# Side-chain requirements of an antibody Fv designed against the toxin RelE

The starting design was an antibody Fv that sat across two helices and an adjoining strand of RelE, a bacterial addiction module toxin.

Target sequence: MNLKIVVRKQAEADIAAAAIWYDQQNPGLGTEYLRAVDVCIASIARNPAMYATVYRTVKRALLRRFPYGIFYIITNENIVIIACLHGKQNPNRIKSRS

Starting design: VH: QVQLQQPGAELVKPGASVKLSCKASGYTFTSYSIHWVKQRPGHGLEWIGEIYPKNGSTNYNEKIQKKATLTADKSSSTAFMQLSSLTSEDSAVYYCARIPTFSKQDVWGAGTTVTVSS VL: DILLTQSPAILSVSPGERVSFSCRASQSGTNFMHWYQQRTNGSPRLLIKYAKFLLSGIPSRFSGSGSGTDFTLSINSVESEDIANYYCQQAEYNYFTFGSGTKLEIK

Predicted starting complex, target first:
Amino acid sequence: MNLKIVVRKQAEADIAAAAIWYDQQNPGLGTEYLRAVDVCIASIARNPAMYATVYRTVKRALLRRFPYGIFYIITNENIVIIACLHGKQNPNRIKSRS
Amino acid sequence: QVQLQQPGAELVKPGASVKLSCKASGYTFTSYSIHWVKQRPGHGLEWIGEIYPKNGSTNYNEKIQKKATLTADKSSSTAFMQLSSLTSEDSAVYYCARIPTFSKQDVWGAGTTVTVSS
Amino acid sequence: DILLTQSPAILSVSPGERVSFSCRASQSGTNFMHWYQQRTNGSPRLLIKYAKFLLSGIPSRFSGSGSGTDFTLSINSVESEDIANYYCQQAEYNYFTFGSGTKLEIK
Repeated sequence: MNLKIVVRKQAEADIAAAAIWYDQQNPGLGTEYLRAVDVCIASIARNPAMYATVYRTVKRALLRRFPYGIFYIITNENIVIIACLHGKQNPNRIKSRS
Repeated sequence: QVQLQQPGAELVKPGASVKLSCKASGYTFTSYSIHWVKQRPGHGLEWIGEIYPKNGSTNYNEKIQKKATLTADKSSSTAFMQLSSLTSEDSAVYYCARIPTFSKQDVWGAGTTVTVSS
Repeated sequence: DILLTQSPAILSVSPGERVSFSCRASQSGTNFMHWYQQRTNGSPRLLIKYAKFLLSGIPSRFSGSGSGTDFTLSINSVESEDIANYYCQQAEYNYFTFGSGTKLEIK
């Protein structure tokens, strides 16, 4: 049974900022980044328990082709996407979002 | 090809109810919410609510009087909106839409025109 | 509660001119502004997400800008096919709010 994906405001902002930045580097690259995000979220939705726990109940799924991770938690009703962060970003951002 | 199919028109009497259908094809129906949007003649777009077909979870616009009940039938890939206690203010075009969060294009039905007349 | 005010209600321009559509949110949020086009007798379609991100297949003459409470959709050279109503839209926790709309007219 698959839970509903819910994307928190800050996670949506993470994803949008990266997409805009990639598109500024090379037109169309932001679209490719967003497709990688969609694929990753679909994989999370299919098997939410599959990915490693990285802090308390927070799990991380890595994007294909892009050095970003999608961070999420599983509740009784939802899969909650809480962040999408570059591999070099400060890990304390996950603590403040969990 | 992703499509949302809606009947073109419904004529109803004041005080009655109507159930509008939105049949999805070309994608996995249970994986995306279906949104419903009202547009009165000469007016803008008003969001009514959404349903997530996999589990039936709904969210409704709290700023408007509740007229709508949203349901979904997974076996027929069809979302429904029942409008109750209709008045002339409910005469409008009602769209269903799949509005993905990120990379995929939104898909809208052609809309059902509901006319409430005596 | 977020109210989205679009001004003006009607923009009348000549073909080839630059036009800008304004959208003001009643309060700032972390959600971004999205822009929809609806041609006469047509269904709405999404043009821009996150204030600035132009969707695939949308002509490059469209662009978006803004942050906080003030957002702008621009067409740098209006074509006849751009005659439509334009709506801004913002979402928060599964609630969608559409702006009041701006109608683009030619001439």

All structures and effects described here came from computation, not from experiment. Heavy- and light-chain residues carry the prefixes H: and L: and are numbered sequentially along each chain; unprefixed residues belong to the target.

H:F102 lay among the hydrophobic residues V7, I15, L34, V37 and I41, while H:S103 hydrogen-bonded to D38. CDR-H2 met the strand at K4, and the light chain covered the helix from K9 to D23, with L:F53 reaching across to L34. Each mutant was compared with the template, the best design up to that point.

## 1. CDR-H3 and CDR-L2

H:T101Y/L:L55E gave a better predicted binder, which became the template. Threonine had only grazed E12, whereas H:Y101 packed against V7 and E12 and hydrogen-bonded to the V7 backbone. Neither side chain at L:55 made lasting contact, so the tyrosine's longer reach was the likelier cause, although it was not tested alone.

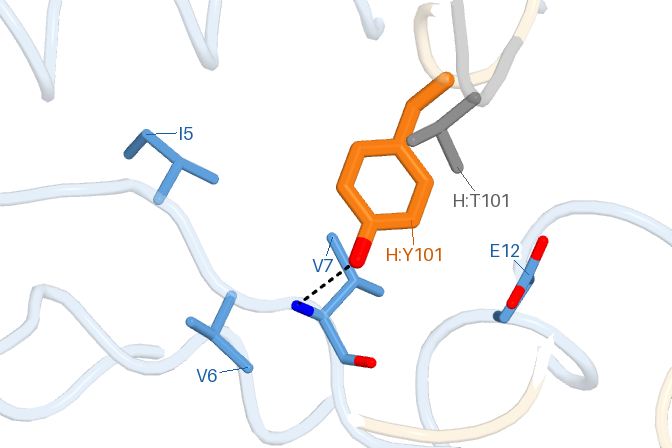
H:T101Y beside I5, V6, V7 and E12, with the old side chain in gray, the new one in orange and target residues in blue. Each close-up shows one of several predicted models, with close polar atoms joined by dashes; the text counts only contacts that most of the models share.

## 2. CDR-H2, H3, L1 and L3

Predicted affinity for H:Y52F/H:S103G/L:T30V/L:A91G fell sharply. H:F52 preserved the packing on L3 and K4, and neither new light-chain residue engaged the target. H:G103, however, lost the serine's hydrogen bonds to D38 and its contact with L34 and R35. Removing the hydroxyl and loosening the backbone may have unsettled the loop, since H:Y101 also lost its bond to V7.

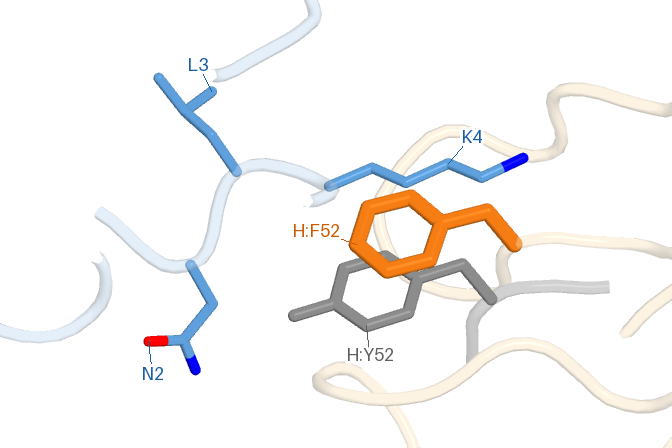
H:Y52F beside N2, L3 and K4.

## 3. CDR-H1 and H2

Relative to the template, H:S31N/H:S33N/H:Y52R made the Fv a much poorer predicted binder. Previously H:Y52 had rested on L3 and K4, H:S33 had brushed K4, and H:S31 had lacked a stable partner. The mutant could not be placed reliably, so its contacts offered no explanation.

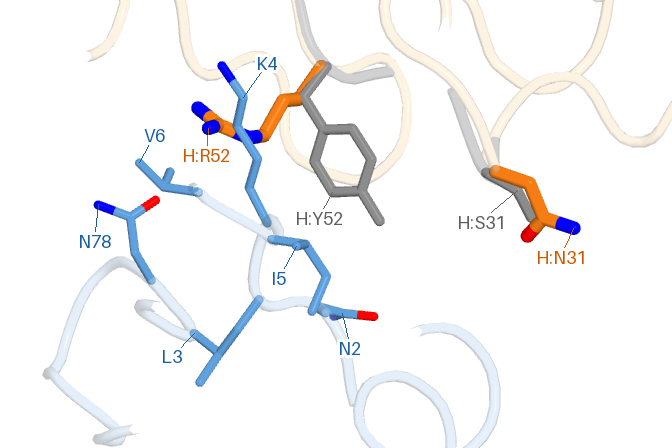
H:Y52R and H:S31N, overlaid on the template's pose, near the stretch from N2 to V6 and N78.

## 4. The three heavy-chain loops

Consider H:S33Q/H:N59P/H:F102Y, which greatly worsened predicted binding. The binding mode was again uncertain. A hydroxyl added at H:102 could have been costly in the hydrophobic pocket, but a larger residue near K4 at H:33, or backbone strain from H:P59, was also plausible.

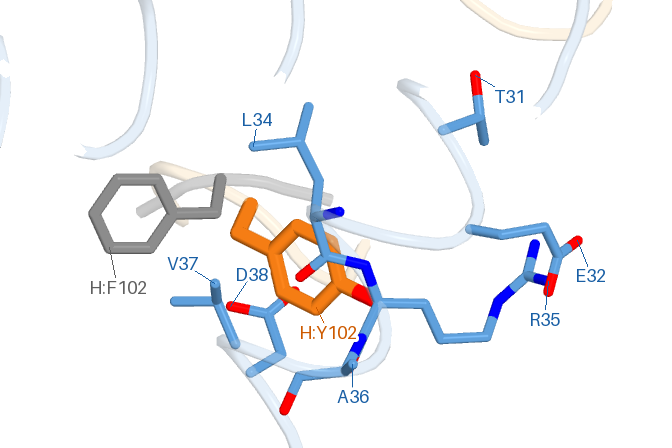
H:F102Y, overlaid on the template's pose, near T31, L34, R35, V37 and D38.

## 5. CDR-H2, L1 and L3

H:Y52R/H:K54H/L:F32L/L:Y93D produced a better predicted binder and was carried forward. L:L32 lay against K9, E12 and A13, where phenylalanine had touched A16 and I20. H:H54 packed on K4 instead of N2, and new hydrogen bonds joined H:S33 to K4 and H:N55 to E77.

These gains apparently outweighed the positive charge of H:R52 near K4, the loss of L:Y93 from V6 and a broken salt bridge between L:E92 and K9. No single edit could be credited.

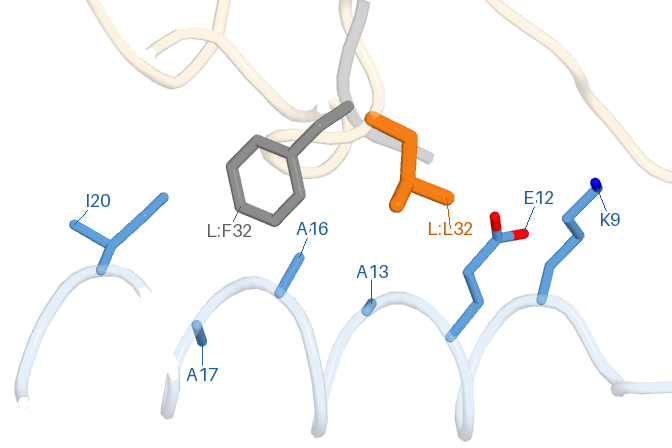
L:F32L beside K9, E12, A13, A16 and I20.

## 6. CDR-H3 and CDR-L2

Predicted affinity for H:Y101D/L:Y50W dropped steeply. H:D101 still touched V7 but lost the backbone hydrogen bond and the packing on E12. L:W50 retained a hydrogen bond to E12, while its packing moved from E12 toward L34. Replacing an aromatic ring with a carboxylate near acidic E12 was a plausible liability, though tryptophan's bulk may have contributed.

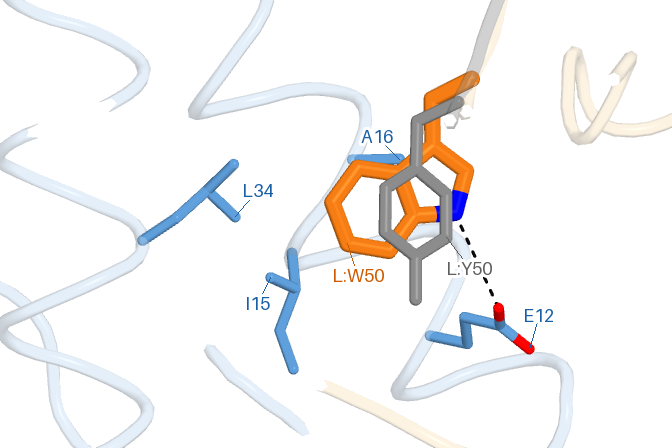
L:Y50W beside E12, I15, A16 and L34.

## 7. CDR-H1, L1 and L2

Against the template, H:S31N/L:G29V/L:A51V made the Fv a better predicted binder, and all three edits were retained. H:N31 hydrogen-bonded to K4, taking over from H:S33, and H:R52 no longer crowded that lysine. L:V51 supplied a hydrophobic contact with I20 that alanine had not made, while L:V29 stayed clear of the target.

With H:S31N and H:Y52R now both accommodated, suspicion for mutant 3 fell on H:S33N, although the background had changed.

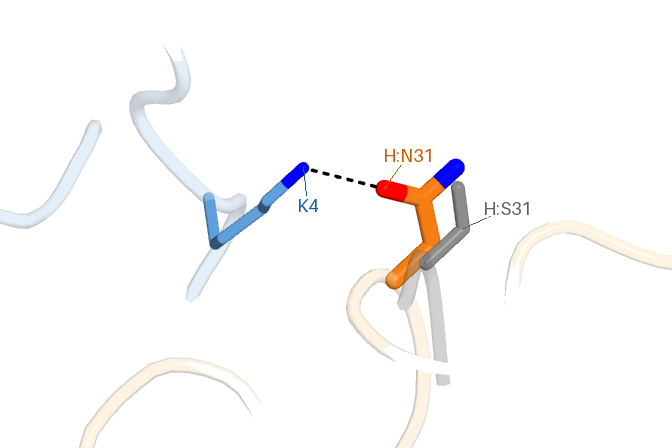
H:S31N beside K4.

## 8. CDR-H2 and H3

Consider H:N55S/H:S103E, which left predicted binding about the same and was not kept. H:S55 lost the hydrogen bond to E77. H:E103 gave up the side-chain bond to D38 but preserved the backbone one and packed on L34 and R35, while H:K104 formed a salt bridge with D38. Gains and losses seemed to cancel, so the serine hydroxyl was not indispensable.

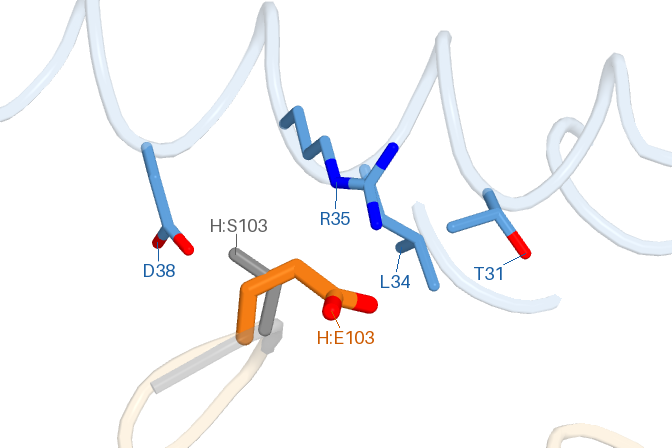
H:S103E beside T31, L34, R35 and D38.

## 9. CDR-L1

L:N31R/L:L32G brought little change in predicted binding, and the template stood. L:R31 left the asparagine's place on I20 to form a salt bridge with E12 and a hydrogen bond to the V7 backbone. Meanwhile L:G32 lost leucine's contact with E12, and H:Y101 lost its bond to V7. The arginine appeared to replace interactions more than add to them.

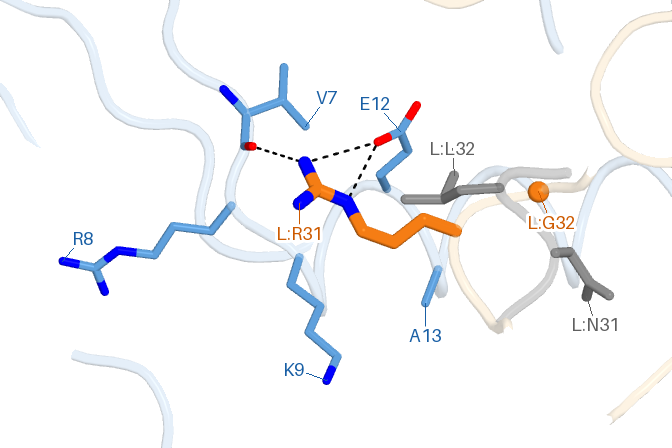
L:N31R and L:L32G near V7, K9 and E12, with the template overlaid on the mutant's pose.

## 10. CDR-H1 and H3

Predicted affinity for H:N31K/H:P100L/H:F102L went down. H:K31 lost the hydrogen bond to K4 and brought a like charge toward it. H:L102 reached only V7 and I15, and H:Y101 lost its V7 bond and E12 packing. Position H:100 made no contact, but removing its proline may have relaxed the loop.

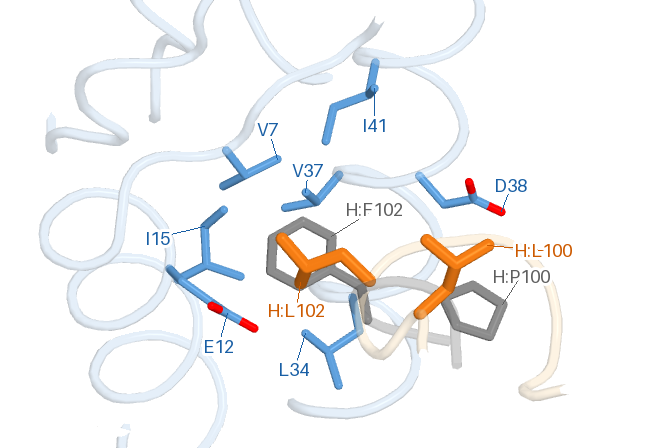
H:F102L and H:P100L near V7, I15, L34, V37 and I41.

## 11. CDR-H2, H3, L1 and L2

Compared with the template, H:H54E/H:F102Y/L:N31W/L:F53Q made the Fv a far poorer predicted binder. It adopted a different pose, with H:E54 moved from K4 and N78 to I20, and L:W31 from I20 to A42 and R46. H:Y102 touched only E12 and I15, and L:Q53 left the helices for the L3 backbone. Making both phenylalanine sites more polar may have undermined the original fit.

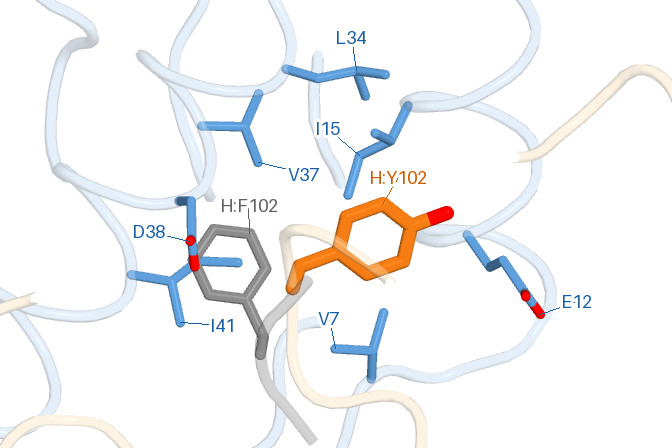
H:F102Y near E12, I15, L34 and V37, with the template overlaid on the mutant's pose.

## 12. CDR-H2 and H3

Consider H:R52K/H:F102L, which left predicted binding essentially unaltered and was not adopted. Lysine packed on V6 as arginine had. H:L102 touched I15, V37 and D38, covering less of the pocket than phenylalanine, and H:Y101 traded its V7 bond and E12 packing for contact with I5. Leucine was thus tolerable here, suggesting that the other edits contributed to the decline of mutant 10.

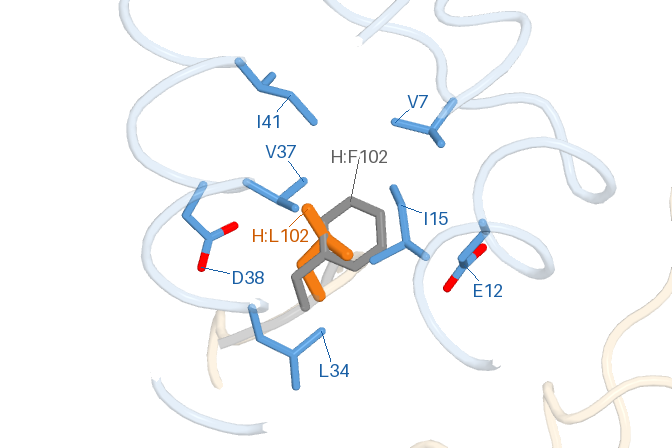
H:F102L beside V7, I15, L34, V37, D38 and I41.

## 13. CDR-H1 and CDR-L2

H:T30N/L:Y50D gave a worse predicted binder in a different pose. L:Y50 had packed on E12 and A16 and hydrogen-bonded to E12; L:D50 instead touched A42 and formed a salt bridge with R46. Position H:30 moved from the edge of K4 to that of I20. Repulsion between the aspartate and E12 could have disfavored the original arrangement.

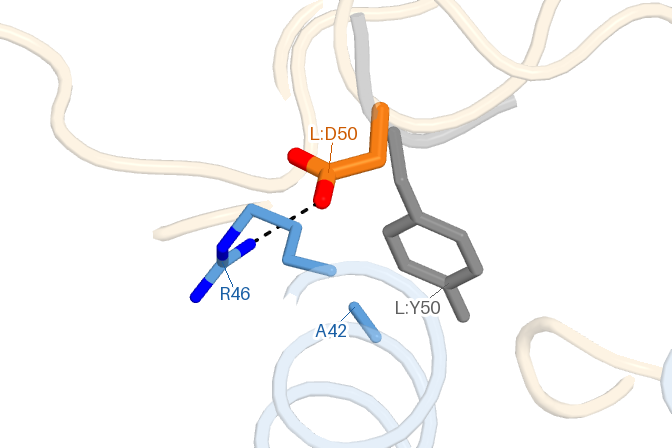
L:Y50D near A42 and R46, with the template overlaid on the mutant's pose.

## 14. CDR-L1 and L2

Predicted affinity for L:N31P/L:Y50F/L:F53Y fell markedly. No dependable pose emerged, leaving the cause open. The edits put proline at a contact with I20, removed the hydroxyl available to E12, and added one to the ring lying against A19, G30 and L34.

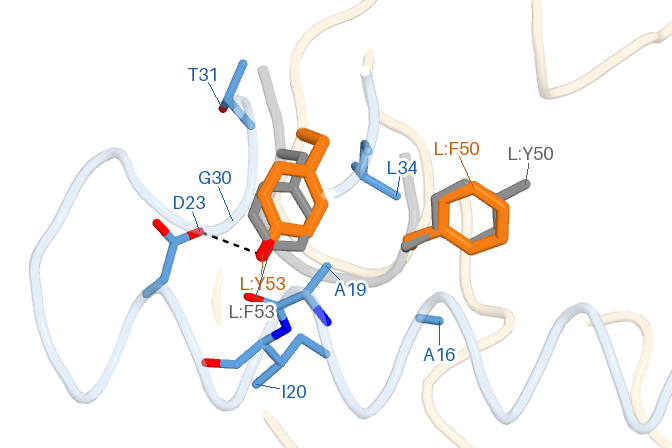
L:F53Y and L:Y50F with A16, A19, I20, D23, G30 and L34.

## 15. CDR-H1 and CDR-L1

Relative to the template, H:N31E/L:L32Y made the Fv a much weaker predicted binder. Its placement was uncertain, so any salt bridge from H:E31 to K4, the asparagine's former partner, remained conjecture. Tyrosine may have fitted poorly where leucine met E12, although the starting design had accommodated phenylalanine there.

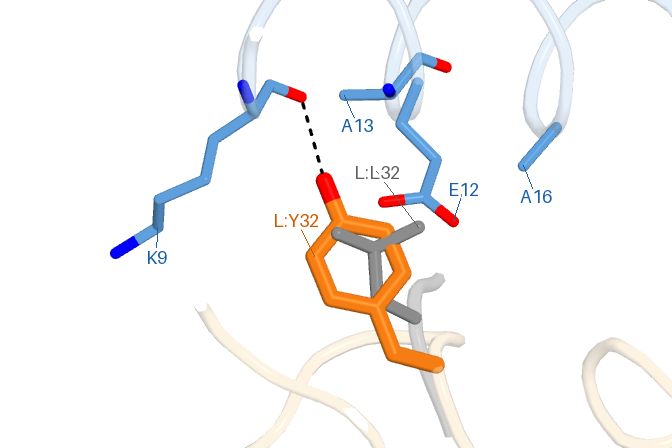
L:L32Y with K9, E12, A13 and A16.

## 16. CDR-H1, H3 and L2

Consider H:T30L/H:F102W/L:V51Y, which worsened predicted binding. H:W102 kept the pocket contacts and added a hydrogen bond to D38, L:Y51 still packed on I20, and H:L30 still only skimmed K4. Yet the pose shifted, costing H:S103 its backbone bond to D38 and L:K52 its salt bridge with D23. The larger rings may have displaced their neighbors.

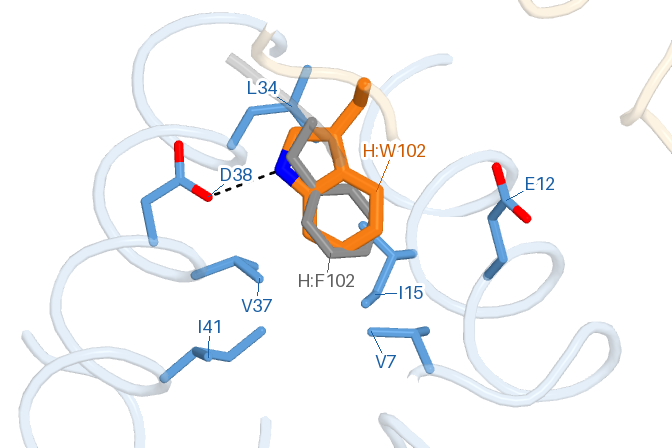
H:F102W beside V7, I15, L34, V37, D38 and I41.

## 17. CDR-L3

L:E92S/L:N94D gave a better predicted binder and became the template. L:S92 only grazed K9, as glutamate had, and neither residue at L:94 held a contact. The contacts therefore did not explain the gain.

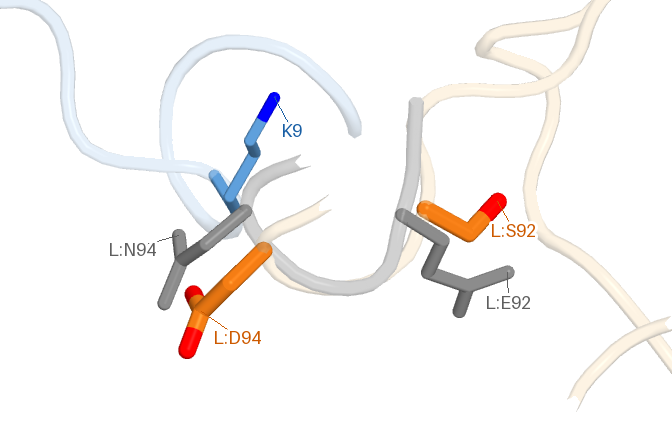
L:E92S and L:N94D near K9.

## The final design and what the target favored

Mutant 17 was the best overall, with a confidently modelled interface and far better predicted binding than the start. It carried H:S31N/H:Y52R/H:K54H/H:T101Y and L:G29V/L:F32L/L:A51V/L:L55E/L:E92S/L:Y93D/L:N94D.

Final design: VH: QVQLQQPGAELVKPGASVKLSCKASGYTFTNYSIHWVKQRPGHGLEWIGEIRPHNGSTNYNEKIQKKATLTADKSSSTAFMQLSSLTSEDSAVYYCARIPYFSKQDVWGAGTTVTVSS VL: DILLTQSPAILSVSPGERVSFSCRASQSVTNLMHWYQQRTNGSPRLLIKYVKFLESGIPSRFSGSGSGTDFTLSINSVESEDIANYYCQQASDDYFTFGSGTKLEIK

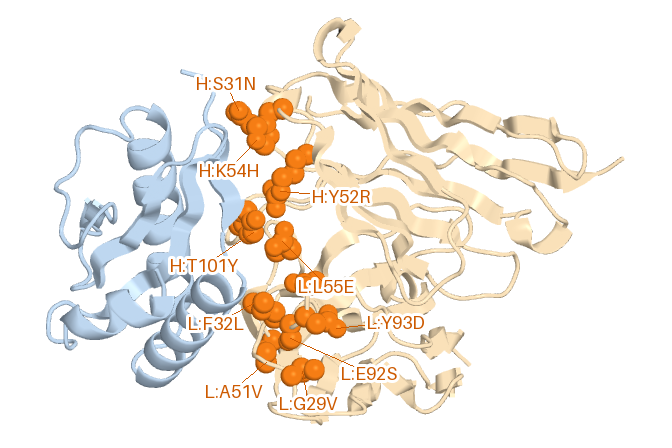
The final complex, with the target in pale blue, the binder in pale orange and side chains that differ from the start as orange spheres.

The predictions favored a hydrophobic center, with phenylalanine at H:102 among V7, I15, L34, V37 and I41; leucine was tolerated in one combination. Tyrosines at H:101 and L:50 suited the surface around E12 by combining packing with hydrogen bonding. L:F53, L:V51 and L:L32 covered the helices, and L:K52 complemented D23. At the rim, the favored designs offered neutral hydrogen-bonding partners: H:N31 for K4, H:H54 and H:N55 for N78 and E77, and H:S103 for D38, whose backbone bond also survived with glutamate.

The predictions argued against aspartate at H:101 or L:50, tyrosine or tryptophan at H:102, more polar residues at L:53, glycine at H:103, charged residues at H:31 and enlargement of H:S33. Because every mutant combined edits, these cautions rested on associations and not on isolated effects.